# Designing an antibody Fv against a DUF2493 domain-containing protein

The target is a DUF2493 domain-containing protein.

Target sequence: MKVGIVGGDSSYINIVDEILDKLIKDSGVYLFTMFSAGIKGSIHTEPSLAQQYSALRGIPCVRKEYTSLDKLIQGICKEVDYLIILNDKSQPIKRLFMSYKQTGKHGSIIEI

Starting Fv, with heavy and light chains each numbered sequentially: VH: QVQLQQPGAELVKPGASVKLSCKASGYGAAKSIIHWVKQRPGHGLEWIGEISILYGKTNYNEKIQKKATLTADKSSSTAFMQLSSLTSEDSAVYYCARLNAENLLDVWGAGTTVTVSS VL: DILLTQSPAILSVSPGERVSFSCRASQSVLKNLHWYQQRTNGSPRLLIKYASQLESGIPSRFSGSGSGTDFTLSINSVESEDIANYYCQQSLFLPLTFGSGTKLEIK

Predicted starting complex, target first:
């Protein structure tokens, strides 16, 4: 089971931790892998929330880089089994949400 | 922009099945994600499930999955819900609603009143 | 499943009065709580999104507040067209769940 997290920043790590604690409790799945996606060539001042959660809880994390937003969305929809979206109401996030929802896979959307 | 059309009423016998339609029209209708909601007289609203018209992908409320089967016809932009083994407890108004990009049910059909005759 | 409990079941008020509707969640839904109006023989109508945001086309007399488990819908000056049932709904986790509803009556 691969769990993705998109949007937000490090200030949301406790909310993400709460969501994933509930997922574990409700599903009984305690062995999963974090999935982190980025745009190739982008500059980042901190690790993604998926990478931060991985470090916090000792959960494995897989990172993939994509050449465009369109390919990143397609990649997330292909790889992720559970997606947490920190919704800033931006067009990239709305596009990801609608594309992911078409897959029928589960996830959580959190307003920020 | 999207509009949802439902037939007004269905009268059915106990033990039978009924197939309810929800036709989406307007820009982006074939890409609609449709939710189904049940409302019995004197009761609140109960979520049944959701379907992607475009791909036919479904999620069900686990406690009512045995009653409902969700399908879609992409070419007509129509979602369907089949209810089986009907009893008097299935007498209700059944709404379809569209999910928007903000995770909101912002457009609703007029509802289909299903009456299961005794 | 997240249980949404609405109180009171019935509000009976005079035109122009301020009213408040309560919704309590069995566990935190953060701000992922929405309010709907349903008039007699009508479909649900989205009023308030994400606890406090007014939906386009909804009169400004409607407002919402809260976060976590406790939420309030308010009408600052009730009008006769506001006679309806009011429902809260959470969208943080599947299955989606609705509150039991509060009926607004005008004396």
């Amino acid at each position: 089971m691969k769990v993705g997290i998109v949007g937000g920043d490090s200030s949301y790590i406790n909310i993400v931790d709460e969501i994933l604690d509930k997922l574990i409790k409700d599903s009984g799945v305690y062995l999963f892998t974090m999935f982190s996606a980025g745009i190739k060539g982008s500059i980042h001042t901190e690790p993604s929330l998926a990478q931060q959660y991985s470090a916090l809880r000792g959960i494995p994390c897989v990172r993939k880089e994509y050449t465009s937003l369109d390919k990143l969305i397609q990649g997330i929809c292909k790889e992720v089994d559970y997606l947490i979206i920190l919704n800033d109401k931006s067009q990239p996030i709305k596009r990801l949400f609608m594309s992911y929802k078409q897959t029928g896979k589960h996830g959580s959307i959190i307003e920020i | 922009q999207v509009q949802l059309q439902q037939p007004g009423a269905e009268l059915v016998k106990p033990g039978a099945s009924v197939k309810l339609s929800c036709k989406a029209s307007g820009y982006g209708a074939a890409k609609s994600i449709i939710h189904w909601v049940k409302q019995r007289p004197g009761h609140g609203l109960e979520w049944i499930g959701e379907i992607s018209i475009l791909y036919g992908k479904t999620n069900y409320n686990e406690k009512i999955q045995k009653k409902a089967t969700l399908t879609a016809d992409k070419s007509s932009s129509t979602a369907f819900m089949q209810l089986s083994s009907l009893t008097s407890e299935d007498s209700a108004v059944y709404y379809c609603a569209r999910l928007n990009a903000e995770n909101l049910l912002d457009v609703w059909g007029a509802g289909t009143t299903v009456t299961v005759s005794s | 499943d997240i249980l949404l409990t609405q109180s009171p079941a019935i509000l009976s008020v005079s035109p122009g009065e301020r009213v408040s509707f309560s919704c309590r969640a069995s566990q935190s839904v953060l701000k992922n709580l929405h309010w709907y109006q349903q008039r007699t023989n009508g479909s649900p109508r989205l009023l308030i999104k994400y606890a406090s945001q007014l939906e386009s086309g909804i009169p400004s007399r409607f407002s919402g507040s809260g976060s976590g488990t406790d939420f309030t819908l308010s009408i600052n000056s009730v009008e006769s067209e506001d006679i309806a049932n009011y429902y809260c709904q959470q969208s943080l986790f599947l299955p989606l769940t609705f509150g039991s509803g509060t009926k607004l009556e005008i004396k």

Every structure here, and every gain, loss or tie, is computed rather than measured.

## The light-chain loops

Against the running best, still the starting design, asparagine in place of light Leu94 likely wins on binding. Both side chains only graze target His106, so the site itself explains little. Elsewhere, light Asn32 gains a hydrogen bond to the backbone of target Ile109, and light Ile2 settles against target Lys22, which loses its hydrogen bond with light Gln27. The benefit may be indirect. Asn94 carries forward.

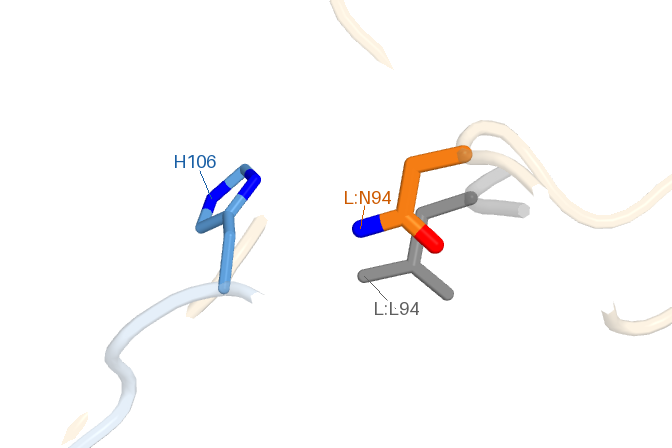
Asparagine in place of light Leu94 beside target His106, with the old side chain gray, the new one orange and target residues blue. Each close-up shows one of several predicted models, with close polar atoms joined by dashes; some don't hold up in repeat predictions, and the text doesn't count them.

Given tyrosine in place of light Asn32, the variant is expected to fall far short of the running best in binding. The hydrogen bond to target Ile109 disappears, and the Fv adopts a different pose in which the tyrosine just brushes target Met1. The ring may be too large for a spot where a small amide reaches the target's backbone.

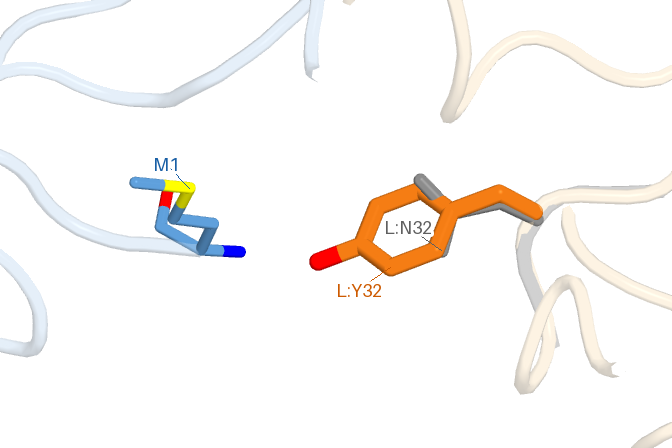
Tyrosine in place of light Asn32 near target Met1, with the old binder overlaid on the variant's pose.

## The heavy-chain loops

With leucine in place of heavy Ile53, the prediction is no gain, no loss. Neither residue keeps a steady contact with the target, which probably explains why swapping these similar hydrophobic side chains matters so little. Ile53 stays.

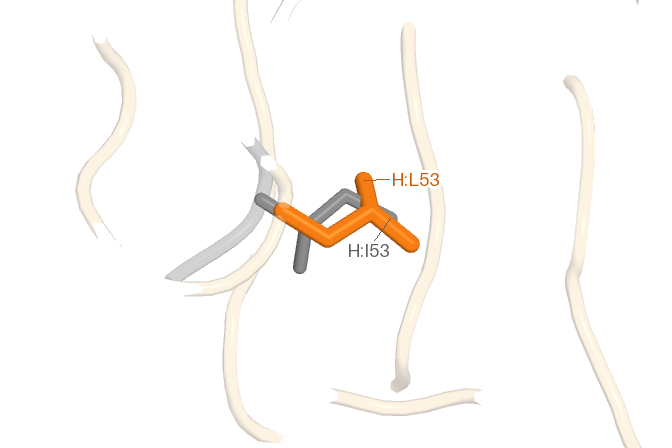
Leucine in place of heavy Ile53, with no target residue close enough to draw.

Serine in place of heavy Ala29 likely leaves the binder on par with the running best. This CDR-H1 position also lacks a lasting contact, so the added hydroxyl has no evident target partner. Ala29 stays.

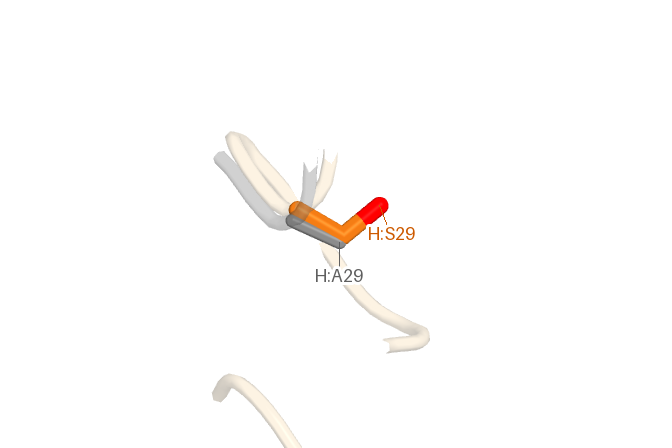
Serine in place of heavy Ala29, with no target residue near enough to show.

For serine in place of heavy Ala101 and aspartate in place of heavy Glu102, predicted affinity is essentially unaltered. Serine rests against target Lys94 and Met98, as alanine does. Glu102 sits near the like-charged target Glu111, whereas the shorter aspartate forms a salt bridge with target Lys94. That looks attractive, but light Asn32 loses its hydrogen bond, and the changes may cancel. Neither mutation is kept.

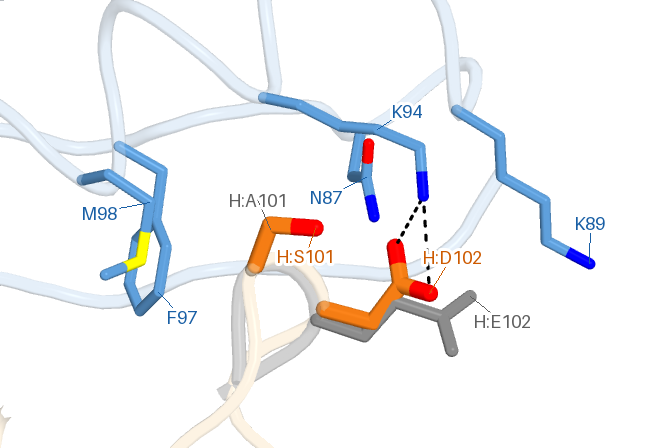
Serine and aspartate in place of heavy Ala101 and Glu102, with target Lys89, Lys94, Phe97 and Met98.

## Around the target's helices

Carrying phenylalanine in place of heavy Leu99 and tryptophan in place of light Leu30, the Fv is probably a far weaker binder than the running best. Heavy Leu99 normally nestles against target Phe97 and Lys101, and light Leu30 against target Ile110. The variant has no reliable pose. Either larger ring could crowd the interface, but this trial cannot say which.

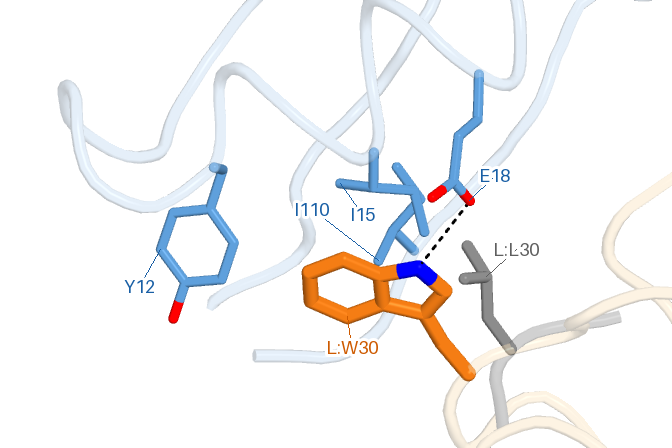
Tryptophan in place of light Leu30, with target Tyr12, Ile15, Glu18 and Ile110.

Against the running best, tyrosine in place of heavy Ser52 likely loses heavily on binding. The serine in CDR-H2 lies against target Gln102 and hydrogen-bonds to it, while the tyrosine variant cannot be placed with confidence. The natural inference is that there is room for a hydroxyl here only on a short side chain.

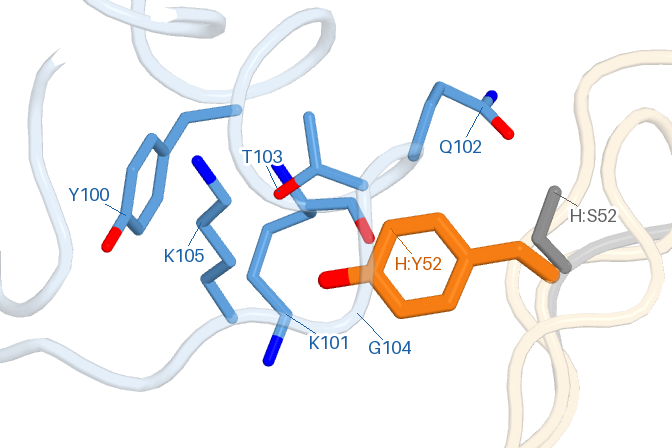
Tyrosine in place of heavy Ser52, overlaid on the earlier pose near target Lys101, Gln102 and Thr103.

Given tyrosine in place of heavy Lys31 and glycine in place of heavy Asn59, the variant is expected to fall short of the running best in binding. Position 31 keeps its hydrogen bond to target Gln102, which uses the binder's backbone. Glycine, however, gives up the asparagine's hydrogen bonds to target His106 and the backbone of target Gly104. Light Ile2 and Gln27 also lose touch with target Lys22. Glycine is the likelier culprit, though it is not tested alone.

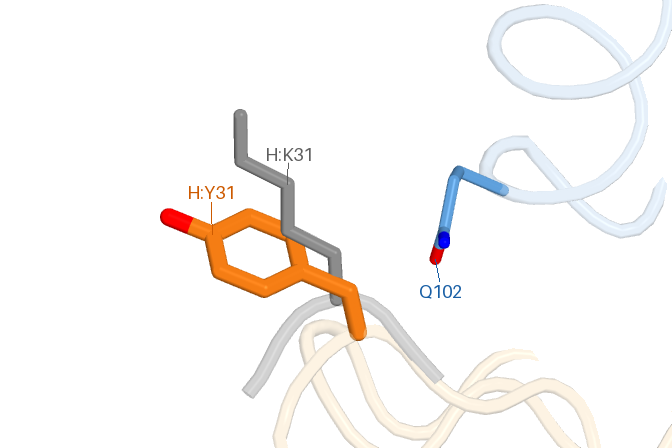
Tyrosine in place of heavy Lys31, beside target Gln102.

The variant with arginine in place of heavy Leu99 and valine in place of light Phe93 is one to drop, with far worse predicted binding. No dependable pose emerges. Arginine would bring positive charge beside target Lys101, and valine may be too short to replace the ring lying against target Ile19 and Lys22.

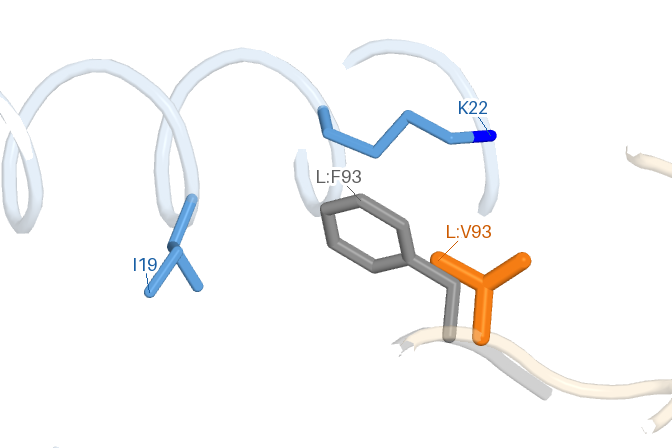
Valine in place of light Phe93, overlaid on the earlier pose with target Ile19 and Lys22.

## The target's strand and the surface beside it

Lysine in place of heavy Asn103, with phenylalanine in place of light Tyr50, likely makes a much poorer binder than the running best. Heavy Asn103 fits against target Phe97 and Ile109, and light Tyr50 against target Glu111. The variant's pose is uncertain, but a long, charged lysine may suit those hydrophobic neighbors badly, and the missing tyrosine hydroxyl could matter too.

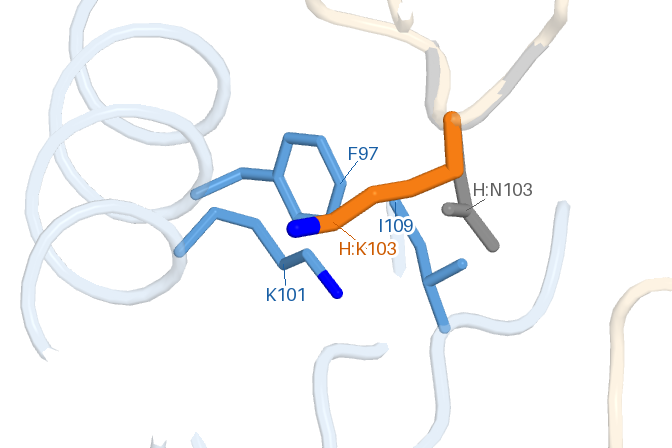
Lysine in place of heavy Asn103, overlaid on the earlier pose with target Phe97, Lys101 and Ile109.

For aspartate in place of heavy Tyr55 and lysine in place of heavy Leu99, predicted affinity is severely compromised. The original residues touch target Gln102, Phe97 and Lys101. In the variant, the Fv takes another pose, with Asp55 forming a salt bridge to target Arg57 and Lys99 hydrogen-bonding to that arginine's backbone. The new polar contacts apparently do not make up for the lost packing.

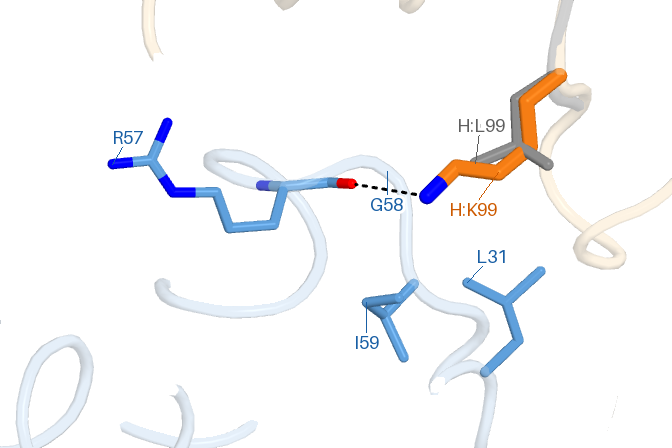
Lysine in place of heavy Leu99 near target Arg57, with the old binder overlaid on the variant's pose.

## Around target Gln102

Carrying serine in place of heavy Ile33 and glutamine in place of heavy Asn59, the Fv probably binds far more weakly than the running best. It finds no convincing pose. Serine removes much of the hydrocarbon that meets target Lys101 and Gln102, while glutamine's extra carbon may push the amide out of line with target Gly104 and His106.

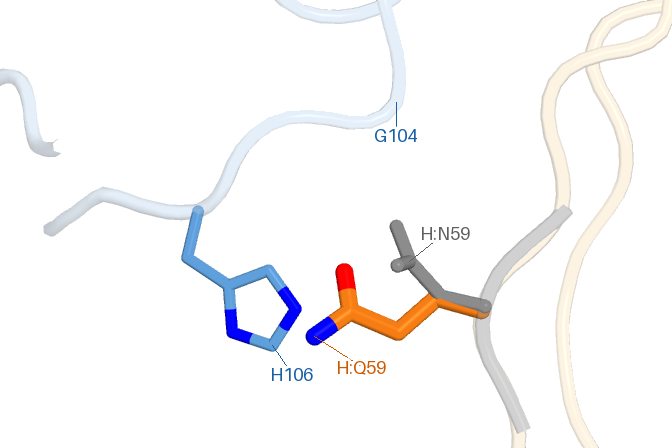
Glutamine in place of heavy Asn59, overlaid on the earlier pose with target Gly104 and His106.

Against the running best, threonine in place of heavy Leu54 likely ties on binding. Leucine leans on target Gln102, and the smaller threonine hardly reaches it, suggesting that this contact contributes little. Leu54 stays.

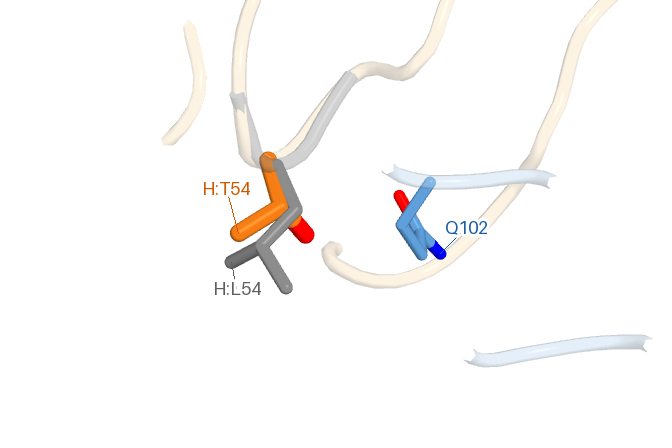
Threonine in place of heavy Leu54, beside target Gln102.

## The hydrophobic patches under both chains

Given asparagine in place of light Leu92 and leucine in place of light Phe93, the variant is expected to fall far below the running best in binding. In CDR-L3, Leu92 hydrogen-bonds through its backbone to target Ser108, and Phe93 covers target Ile19 and Lys22. The variant has no trustworthy pose. Asparagine could in principle keep a backbone bond, so lost hydrophobic surface or a changed loop shape seems the better explanation.

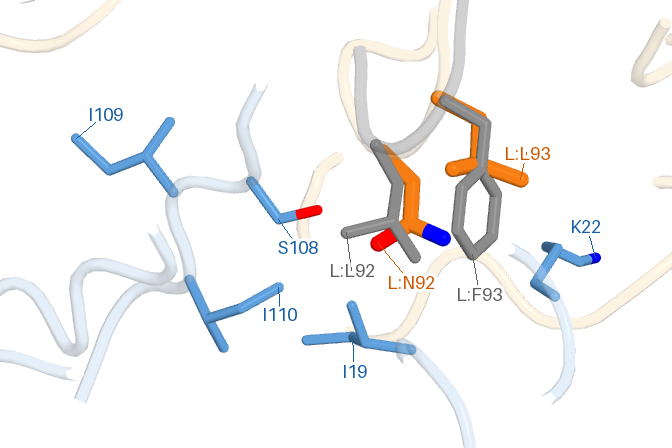
Asparagine and leucine in place of light Leu92 and Phe93, with target Ile19, Lys22, Ser108 and Ile110.

The variant with glutamate in place of heavy Leu54 and phenylalanine in place of heavy Asn100 is a drop, predicted to bind far worse. Its placement is unreliable. Asn100 only skims target Phe97 and Met98, but a slight contact need not mean room for a ring. Position 54 tolerates threonine, although a charge beside target Gln102 may be another matter.

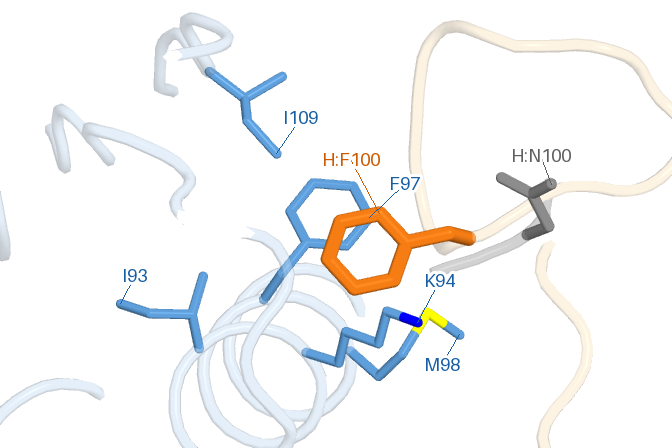
Phenylalanine in place of heavy Asn100, overlaid on the earlier pose near target Lys94, Phe97 and Met98.

Aspartate in place of heavy Lys31, with phenylalanine in place of light Leu30, likely makes a better binder than the running best. Position 31 again keeps its backbone hydrogen bond to target Gln102. Where light Leu30 meets only target Ile110, phenylalanine also reaches target Ile15 and Glu18, and light Leu92 now presses on Ile110 too. Broader packing is a plausible cause, though the charge reversal may contribute. Both mutations carry forward.

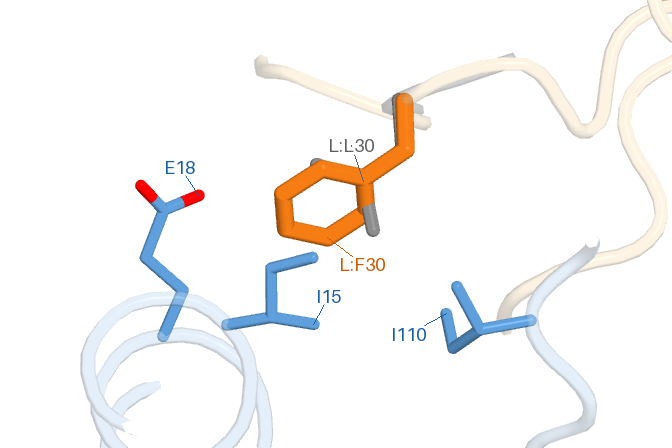
Phenylalanine in place of light Leu30, with target Ile15, Glu18 and Ile110.

## The whole interface

The best design overall combines heavy Asp31 with light Phe30 and Asn94. It has a confidently modelled interface and is predicted to bind far better than the start.

Final sequence: VH: QVQLQQPGAELVKPGASVKLSCKASGYGAADSIIHWVKQRPGHGLEWIGEISILYGKTNYNEKIQKKATLTADKSSSTAFMQLSSLTSEDSAVYYCARLNAENLLDVWGAGTTVTVSS VL: DILLTQSPAILSVSPGERVSFSCRASQSVFKNLHWYQQRTNGSPRLLIKYASQLESGIPSRFSGSGSGTDFTLSINSVESEDIANYYCQQSLFNPLTFGSGTKLEIK

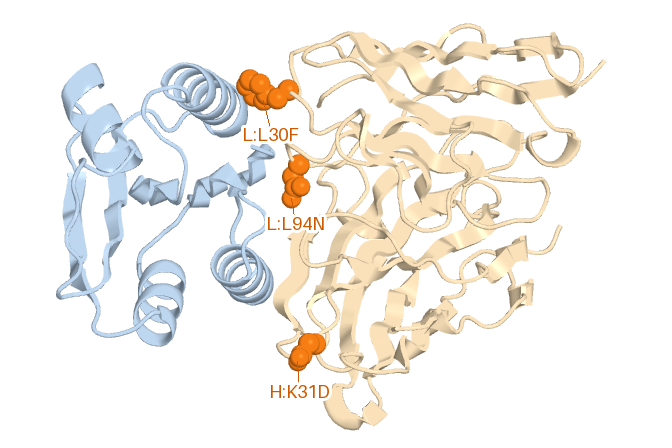
The final complex, with the target pale blue, the binder pale orange and side chains that differ from the start as orange spheres.

On the heavy chain, the predictions favor aliphatic Ile33 and Leu99 against target Lys101, with Leu99 also meeting target Phe97 and Glu50 supplying a salt bridge to the lysine. Around target Gln102 they favor a small, polar Ser52 and the ring of Tyr55. The short amide of Asn59 suits target Gly104 and His106, and neutral Asn103 suits target Phe97 and Ile109. Heavy positions 29, 53 and 54 tolerate the modest swaps tried.

On the light chain, they favor phenylalanines at 30 and 93 and leucine at 92 over the patch formed by target Ile15, Ile19 and Ile110. Compact Asn32 reaches the backbone of target Ile109, Tyr50 and Gln53 meet target Glu111, and asparagine is preferred to leucine at 94.

The clearest things to avoid are tyrosines at heavy 52 and light 32, each a large predicted loss on its own. With less certainty, because the mutations come in pairs, the predictions also discourage positive charge or a ring at heavy 99, shrinking light Phe93, and replacing heavy Asn59.